The target is a type II secretion system F family protein from Clostridium tertium, possibly just one domain of it.

Target sequence: MKKIKLIFNKSDFNSLSLLSGNMAMLHKEGISLLIMMDLLTELPLRKTYKESIRNIKNFIAEGKSLNDSFNEFNDLYPEFFVGMVSMGEKSTMIKLAFSNLQLKMF

The binder is an antibody Fv, starting from: VH: EVKLDETGGGLVQPGRPMKLSCVASGFTLSEYYVNWVRQSPEKGLEWVAQILIATYSYETYYSDSVKGRFTISRDDSKSSVYLQMNNLRVEDMGIYYCTGHTYDLEYWGQGTSVTVSS VL: DVVMTQTPLSLPVSLGDQASISCRSSQSLLTRKSNNFVRWYLQKPGQSPKVLIYKTSERASGVPDRFSGSGSGTDFTLKISRVEAEDLGVYFCSQSYDMPLTFGGGTKLEIK

Co-folded model of the target and the binder:
């Protein structure tokens, strides 16, 4: 049974905000999924988030679903983030949702 | 019975094109990522190209050695995958295998031989 | 690119022997959540490769339990507890940790 992280700190939200914003932009530009994952690792993310993106890329390349791949890191990615990413939600919308969640939690 | 059947190989002169086909039976190809892998005595097994599934808009990836010359494509309604090979070189020679995988399953075809000789 | 180096190149055995084949990667294939990026294949003479082990240690359907895969990081091993005549051929490892997918150079399992 995987541990679920219930509290996200400011460093987590900074990394999630960068990820969601850049995923939306790259998706709009039509960048392929695996190339997008490579580009995301170049962002100034917290180390654990950088490593998780590489792992997620590897899982997707192995044939794992996008949803299941992000859920391997449910201590880094809240359920609403994974849900929005899985449905093809824009990263801008995810960023707005994170900002609202951050305000509620703090 | 699960099968992947490659066809279309043969003798071709350098610089000429060739198209390989791979037909799946006994399973639902549309759920599988498909790769082409080639084998030669000099280089062993070598990944060539990959095509994903409809969920990921059939995105394609190529080894640097074939990028710009080869095109992988699929037609899920015909349970088929193709490799269009343009401007063939001697180093492209080998046995070409069609492989299909999910996270949990992997199948290989029998291979089709490609000989590039002047 | 990740280089997969197999040893030995040739492994002569008697039937019934235990066999061990090593595959070493040029970089660690271990992630925070997984080391499941190695596959092992057997190619019998005149045939295509067939997967024996995926996810480093999981046997493919129909593969006898005398085959086992193990390893982590850079060092991976395929073991055959009791070699049978149908096990003869060339064994390959591969990694899917990073693109491009890469294969080991092969290990020929043959009778002494």
């Amino acid at each position: 049974m995987k541990k679920i992280k219930l509290i996200f700190n400011k460093s987590d939200f900074n990394s999630l905000s960068l990820l969601s914003g850049n995923m939306a932009m790259l998706h709009k530009e039509g960048i392929s999924l695996l190339i997008m994952m490579d580009l995301l690792t170049e962002l100034p993310l917290r180390k654990t988030y950088k490593e998780s993106i590489r792992n997620i890329k590897n899982f997707i390349a192995e044939g794992k679903s996008l949803n299941d791949s992000f859920n391997e890191f449910n201590d880094l990615y809240p359920e609403f983030f994974v849900g929005m990413v899985s449905m093809g939600e824009k990263s801008t919308m995810i960023k707005l949702a994170f900002s609202n969640l951050q305000l509620k939690m703090f | 019975e699960v099968k992947l059947d490659e066809t279309g190989g043969g003798l071709v002169q350098p610089g000429r094109p060739m198209k390989l086909s791979c037909v799946a039976s006994g399973f639902t190809l549309s759920e599988y990522y498909v790769n082409w892998v080639r084998q030669s005595p000099e280089k062993g097994l070598e990944w060539v190209a990959q095509i994903l599934i409809a969920t990921y808009s059939y995105e394609t990836y190529y080894s640097d050695s074939v990028k710009g010359r080869f095109t992988i494509s699929r037609d899920d309604s015909k349970s088929s995958v193709y490799l269009q090979m343009n401007n063939l070189r001697v180093e492209d020679m080998g046995i070409y295998y069609c492989t299909g995988h999910t996270y949990d399953l992997e199948y290989w075809g029998q291979g089709t031989s490609v000989t590039v000789s002047s | 690119d990740v280089v997969m180096t197999q040893t030995p190149l040739s492994l002569p055995v008697s039937l019934g022997d235990q066999a061990s084949i090593s595959c070493r990667s040029s970089q660690s294939l271990l992630t925070r959540k997984s080391n499941n990026f190695v596959r092992w294949y057997l190619q019998k003479p005149g045939q295509s490769p067939k997967v024996l082990i995926y996810k480093t240690s999981e046997r493919a359907s129909g593969v006898p339990d005398r085959f086992s895969g193990s390893g982590s990081g850079t060092d991976f091993t395929l073991k055959i507890s009791r070699v049978e005549a149908e096990d003869l051929g060339v064994y390959f490892c591969s990694q899917s940790y990073d693109m491009p997918l890469t294969f080991g150079g092969g290990t020929k399992l043959e009778i002494k």

The site is largely helical, with greasy residues such as Leu34 and Phe59 near polar ones such as Asn58 and Glu62. Each chain is numbered sequentially. Antibody residues are marked heavy or light, and all others belong to the target. Every structure and binding effect here is a computed prediction, not a laboratory result. Each mutant is compared with the incumbent, the best design so far.

## Light position 97

What does light Tyr97 to Thr do in CDR-L3? The mutant is expected to bind about as well as the starting design, which stays the incumbent. The tyrosine only grazes Asn58, whereas the threonine makes a backbone hydrogen bond to it. Light Arg32 gains packing on Phe73 and light Phe37 on Phe59, but light Asp98 loses its salt bridge to Lys57.

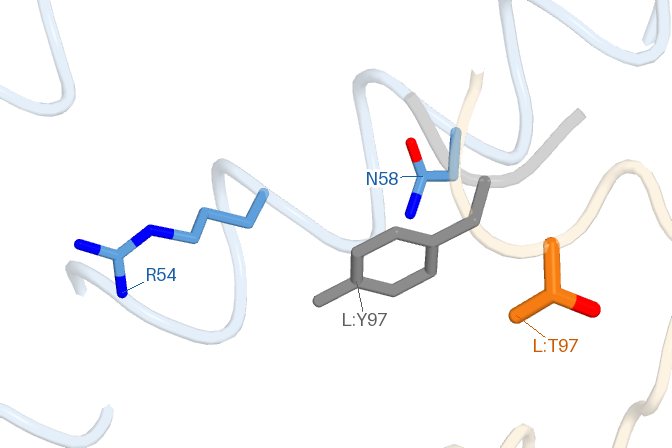
Light Tyr97 to Thr near Arg54 and Asn58, with the old side chain gray, the new one orange and target residues blue. These views use one predicted model apiece and draw its polar contacts as dashes; the text counts only contacts that most of the models share.

## Two acidic residues

How does heavy Glu59 to Ser in CDR-H2 fare with light Asp98 to Lys in CDR-L3? This mutant is expected to be a weaker binder and is dropped. The glutamate packed on Ser32 and Leu33 and hydrogen-bonded to the Leu33 backbone, while the serine scarcely reaches the target. The lysine replaces the salt bridge to Lys57 with a like charge, and the pose shifts. Either mutation could be responsible.

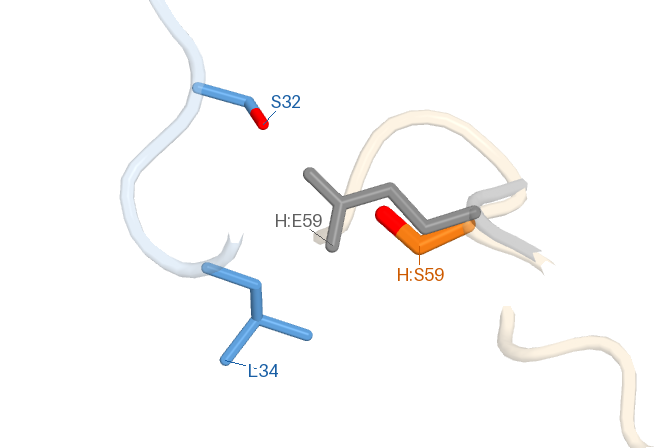
Heavy Glu59 to Ser near Ser32 and Leu34, with the old binder laid onto the new pose.

## Serine in CDR-L3

And light Tyr97 to Ser? It is expected to give a stronger binder and becomes the incumbent. Like threonine, serine turns a glancing contact with Asn58 into a backbone hydrogen bond, with light Phe37 gaining Phe59 and the Lys57 salt bridge lost. Its smaller size may suit the loop, but the contacts do not explain its advantage over threonine.

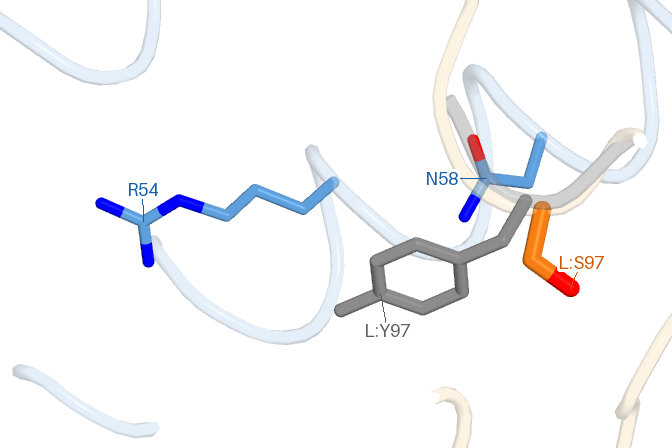
Light Tyr97 to Ser near Arg54 and Asn58.

## Light positions 31 and 96

What comes of light Thr31 to Tyr in CDR-L1 plus light Ser96 to Thr in CDR-L3? A weaker binder is expected, so neither is kept. The tyrosine still packs on Asn55 but lacks the old hydrogen bond to it. The new threonine retains serine's hydrogen bond to Glu62 and adds packing. Extra bulk at either position may be the cost.

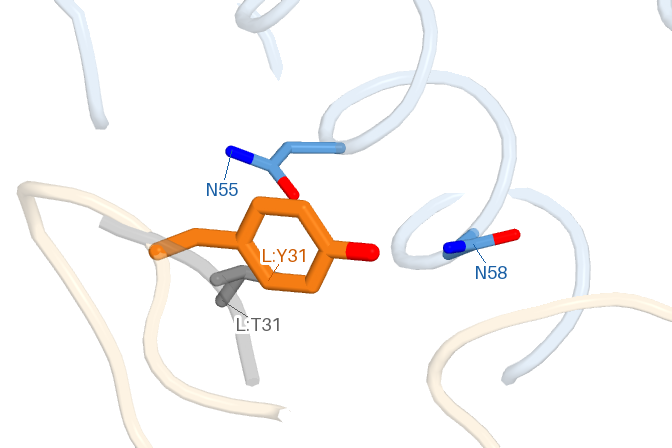
Light Thr31 to Tyr near Asn55 and Asn58.

## A ring in CDR-H2

What happens with heavy Glu59 to Tyr? The mutant is expected to be a stronger binder and takes over as incumbent. The pose shifts, and this position leaves Ser32 and Leu33 to pack on Leu34, Ile35 and Asp38, with a hydrogen bond to Asp38. Tyrosine plausibly fits because its ring covers greasy side chains while its hydroxyl can donate to a carboxylate that glutamate would repel. Heavy Gln50 also gains a hydrogen bond to the Ala61 backbone.

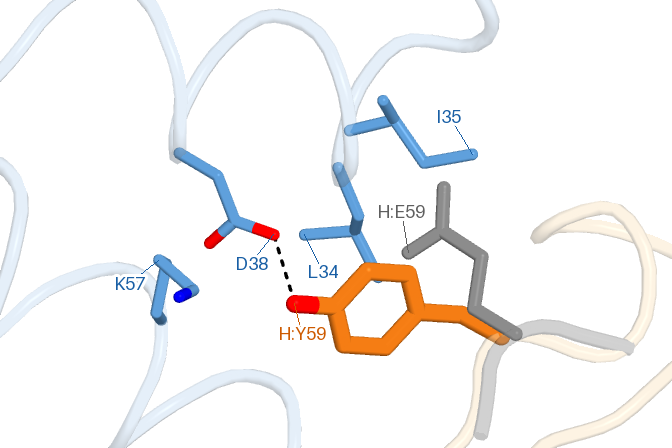
Heavy Glu59 to Tyr near Leu34, Ile35, Asp38 and Lys57, with the old binder laid onto the new pose.

## Light positions 31 and 99

How about light Thr31 to Val in CDR-L1 with light Met99 to Arg in CDR-L3? The pair is expected to make a stronger binder, and both are carried forward. In the shifted pose the threonine packs on Phe59. Valine, similar in shape but nonpolar, covers both Phe59 and Asn55. The arginine gives up methionine's packing and backbone hydrogen bond with Asn58, though light Ser96 gains such a bond. Neither mutation can be credited alone.

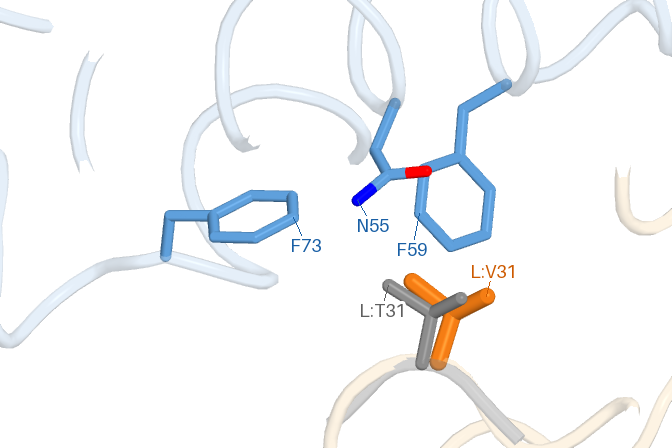
Light Thr31 to Val near Asn55, Phe59 and Phe73.

## Two aliphatic side chains

What follows from heavy His101 to Leu in CDR-H3 and light Ser34 to Ile in CDR-L1? The mutant is expected to be a comparable binder, and the incumbent stays. Leucine packs on Glu62 as histidine did. Isoleucine keeps the contact with Phe59 and trades serine's hydrogen bond to Glu72 for packing, perhaps an even exchange.

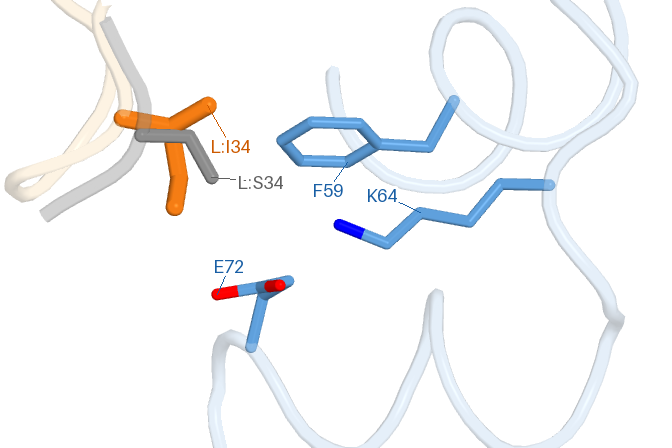
Light Ser34 to Ile near Phe59, Lys64 and Glu72.

## Tryptophan in CDR-H2

Where does heavy Tyr59 to Trp lead? It is expected to yield a weaker binder and is set aside. In the incumbent, the tyrosine packs on Leu34, Ile35, Asp38 and Lys57 and hydrogen-bonds to the last two. Tryptophan keeps only the greasy pair, suggesting that a ring without the hydroxyl does just part of the job.

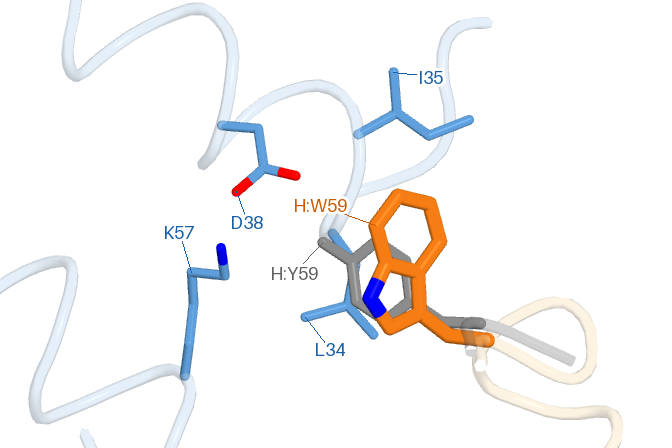
Heavy Tyr59 to Trp near Leu34, Ile35, Asp38 and Lys57.

## Heavy position 57

Does heavy Ser57 to Thr, also in CDR-H2, matter? Predicted binding is about the same, and the mutation is not adopted. Both side chains only brush Ser32, so the added methyl group seems to have little to work with.

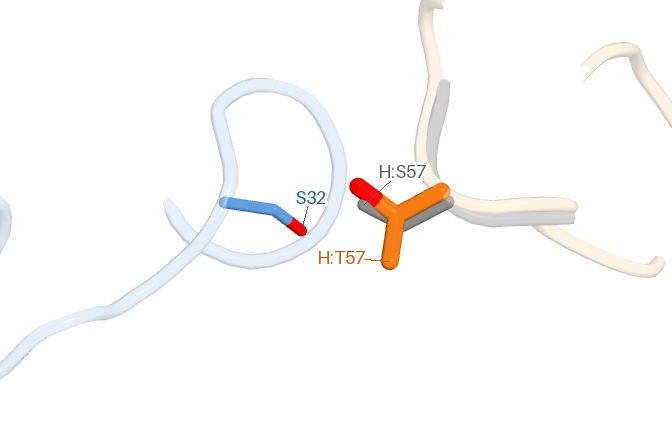
Heavy Ser57 to Thr near Ser32.

## Phenylalanine in CDR-L3

What about light Ser96 to Phe? The mutant is expected to be a weaker binder, so serine remains. Serine hydrogen-bonds to Glu62 and makes a backbone hydrogen bond with Asn58. Phenylalanine merely packs on Glu62, and light Arg39 loses its salt bridge to that residue. The ring probably crowds a charged group while offering it no polar partner.

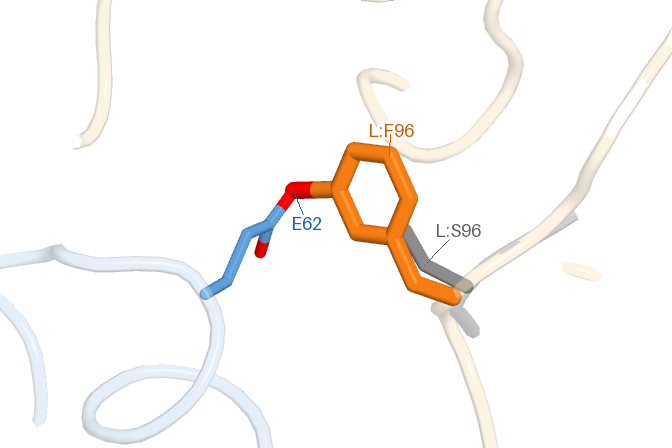
Light Ser96 to Phe near Glu62.

## Heavy position 55

How does heavy Thr55 to Ser in CDR-H2 compare? An equivalent binder is expected, leaving the incumbent in place. Neither residue touches the target consistently, which probably explains the indifference.

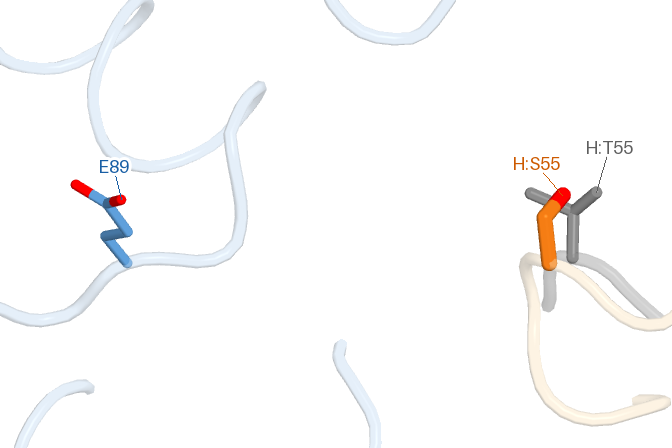
Heavy Thr55 to Ser, shown with Glu89.

## Heavy position 103

What is the effect of heavy Tyr103 to Leu in CDR-H3? The mutant is expected to bind much like the incumbent and is not kept. Tyrosine packs on Glu62, Gly63 and Lys64, and leucine still covers the last two. A nonaromatic side chain appears sufficient against this loop.

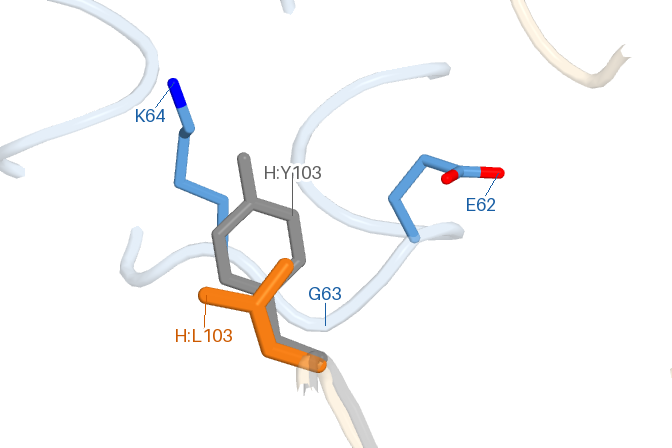
Heavy Tyr103 to Leu near Glu62, Gly63 and Lys64.

## Isoleucine in CDR-H2

And heavy Tyr59 to Ile? This is expected to be a far weaker binder and is discarded. Of the tyrosine's four partners only Leu34 remains, and both hydrogen bonds vanish. Heavy Tyr61, in the framework, also loses its packing on Ala61. Isoleucine is greasy, but apparently too short to span the patch.

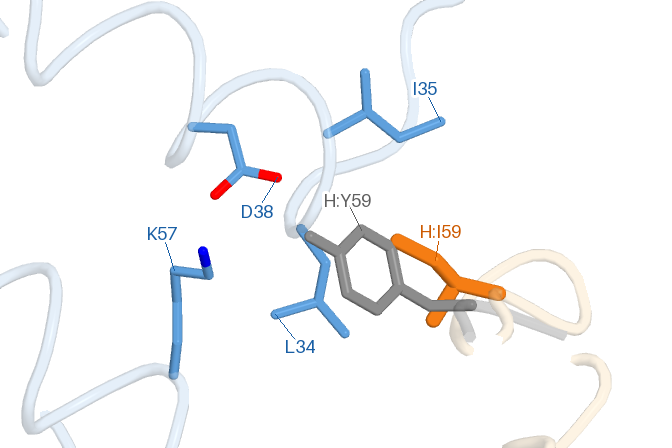
Heavy Tyr59 to Ile near Leu34, Ile35, Asp38 and Lys57.

## One mutation in each chain

What results from heavy Tyr33 to Trp in CDR-H1 with light Arg39 to Val in CDR-L1? The mutant is expected to be a similar binder, so the incumbent holds. Tryptophan preserves tyrosine's hydrogen bond to the Ile60 backbone and its packing on Ala61 and Gly63. Valine forfeits the salt bridge to Glu62, while light Arg99 gains a hydrogen bond to Asn58. The bridge may be dispensable, or its loss may be offset.

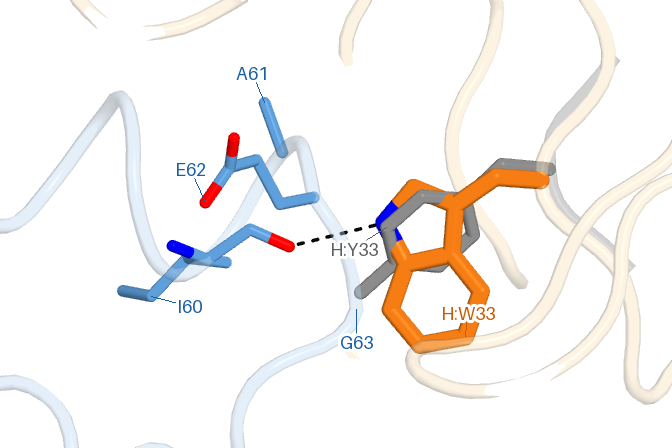
Heavy Tyr33 to Trp near Ile60, Ala61, Glu62 and Gly63.

## Heavy positions 56 and 59

How do heavy Tyr56 to Phe and heavy Tyr59 to Glu fare together in CDR-H2? A far weaker binder is expected, and both are rejected. Phenylalanine keeps the packing on Leu34 and Ile60 and adds Leu33. Glutamate touches only Leu34, losing Ile35, Asp38 and Lys57. The earlier single mutants make the glutamate the likelier cause, though this pair does not isolate it.

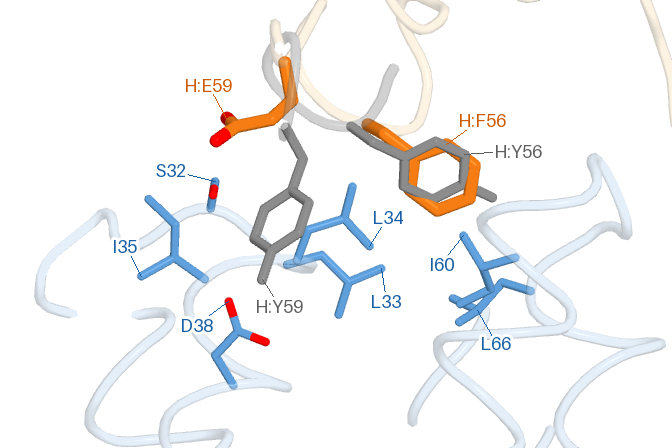
Heavy Tyr59 to Glu and heavy Tyr56 to Phe near Ser32, Leu33, Leu34, Ile35, Asp38, Ile60 and Leu66.

## What the predictions favor

The best design carries heavy Glu59 to Tyr, light Thr31 to Val, light Tyr97 to Ser and light Met99 to Arg. It is expected to be a far stronger binder than the start, and its interface is modelled with confidence.

Final sequence: VH: EVKLDETGGGLVQPGRPMKLSCVASGFTLSEYYVNWVRQSPEKGLEWVAQILIATYSYYTYYSDSVKGRFTISRDDSKSSVYLQMNNLRVEDMGIYYCTGHTYDLEYWGQGTSVTVSS VL: DVVMTQTPLSLPVSLGDQASISCRSSQSLLVRKSNNFVRWYLQKPGQSPKVLIYKTSERASGVPDRFSGSGSGTDFTLKISRVEAEDLGVYFCSQSSDRPLTFGGGTKLEIK

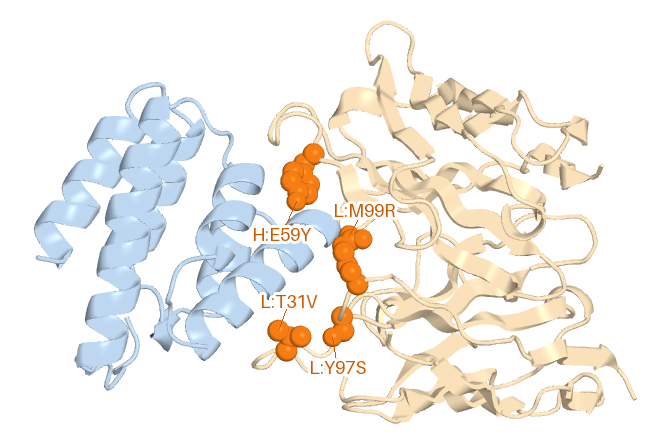
The final complex, with the target pale blue, the binder pale orange and side chains that differ from the start as orange spheres.

The predictions most clearly favor tyrosine at heavy position 59, with its ring against Leu34 and Ile35 and its hydroxyl reaching Asp38 and Lys57. Near Asn58 and Glu62 they favor small serines at light positions 96 and 97. Light Val31 suits Phe59, though its gain is shared with light Arg99.

Around these, heavy Tyr33 and heavy Gln50 hydrogen-bond to the target backbone, heavy Tyr56 and light Phe37 supply aromatic packing, and light Arg32 and light Arg39 pair with Asp75 and Glu62. Heavy positions 55, 57 and 103 tolerate the modest changes tried. The predictions argue against a ring at light position 96, and above all against side chains at heavy position 59 that cannot reach both the greasy and the charged parts of its patch.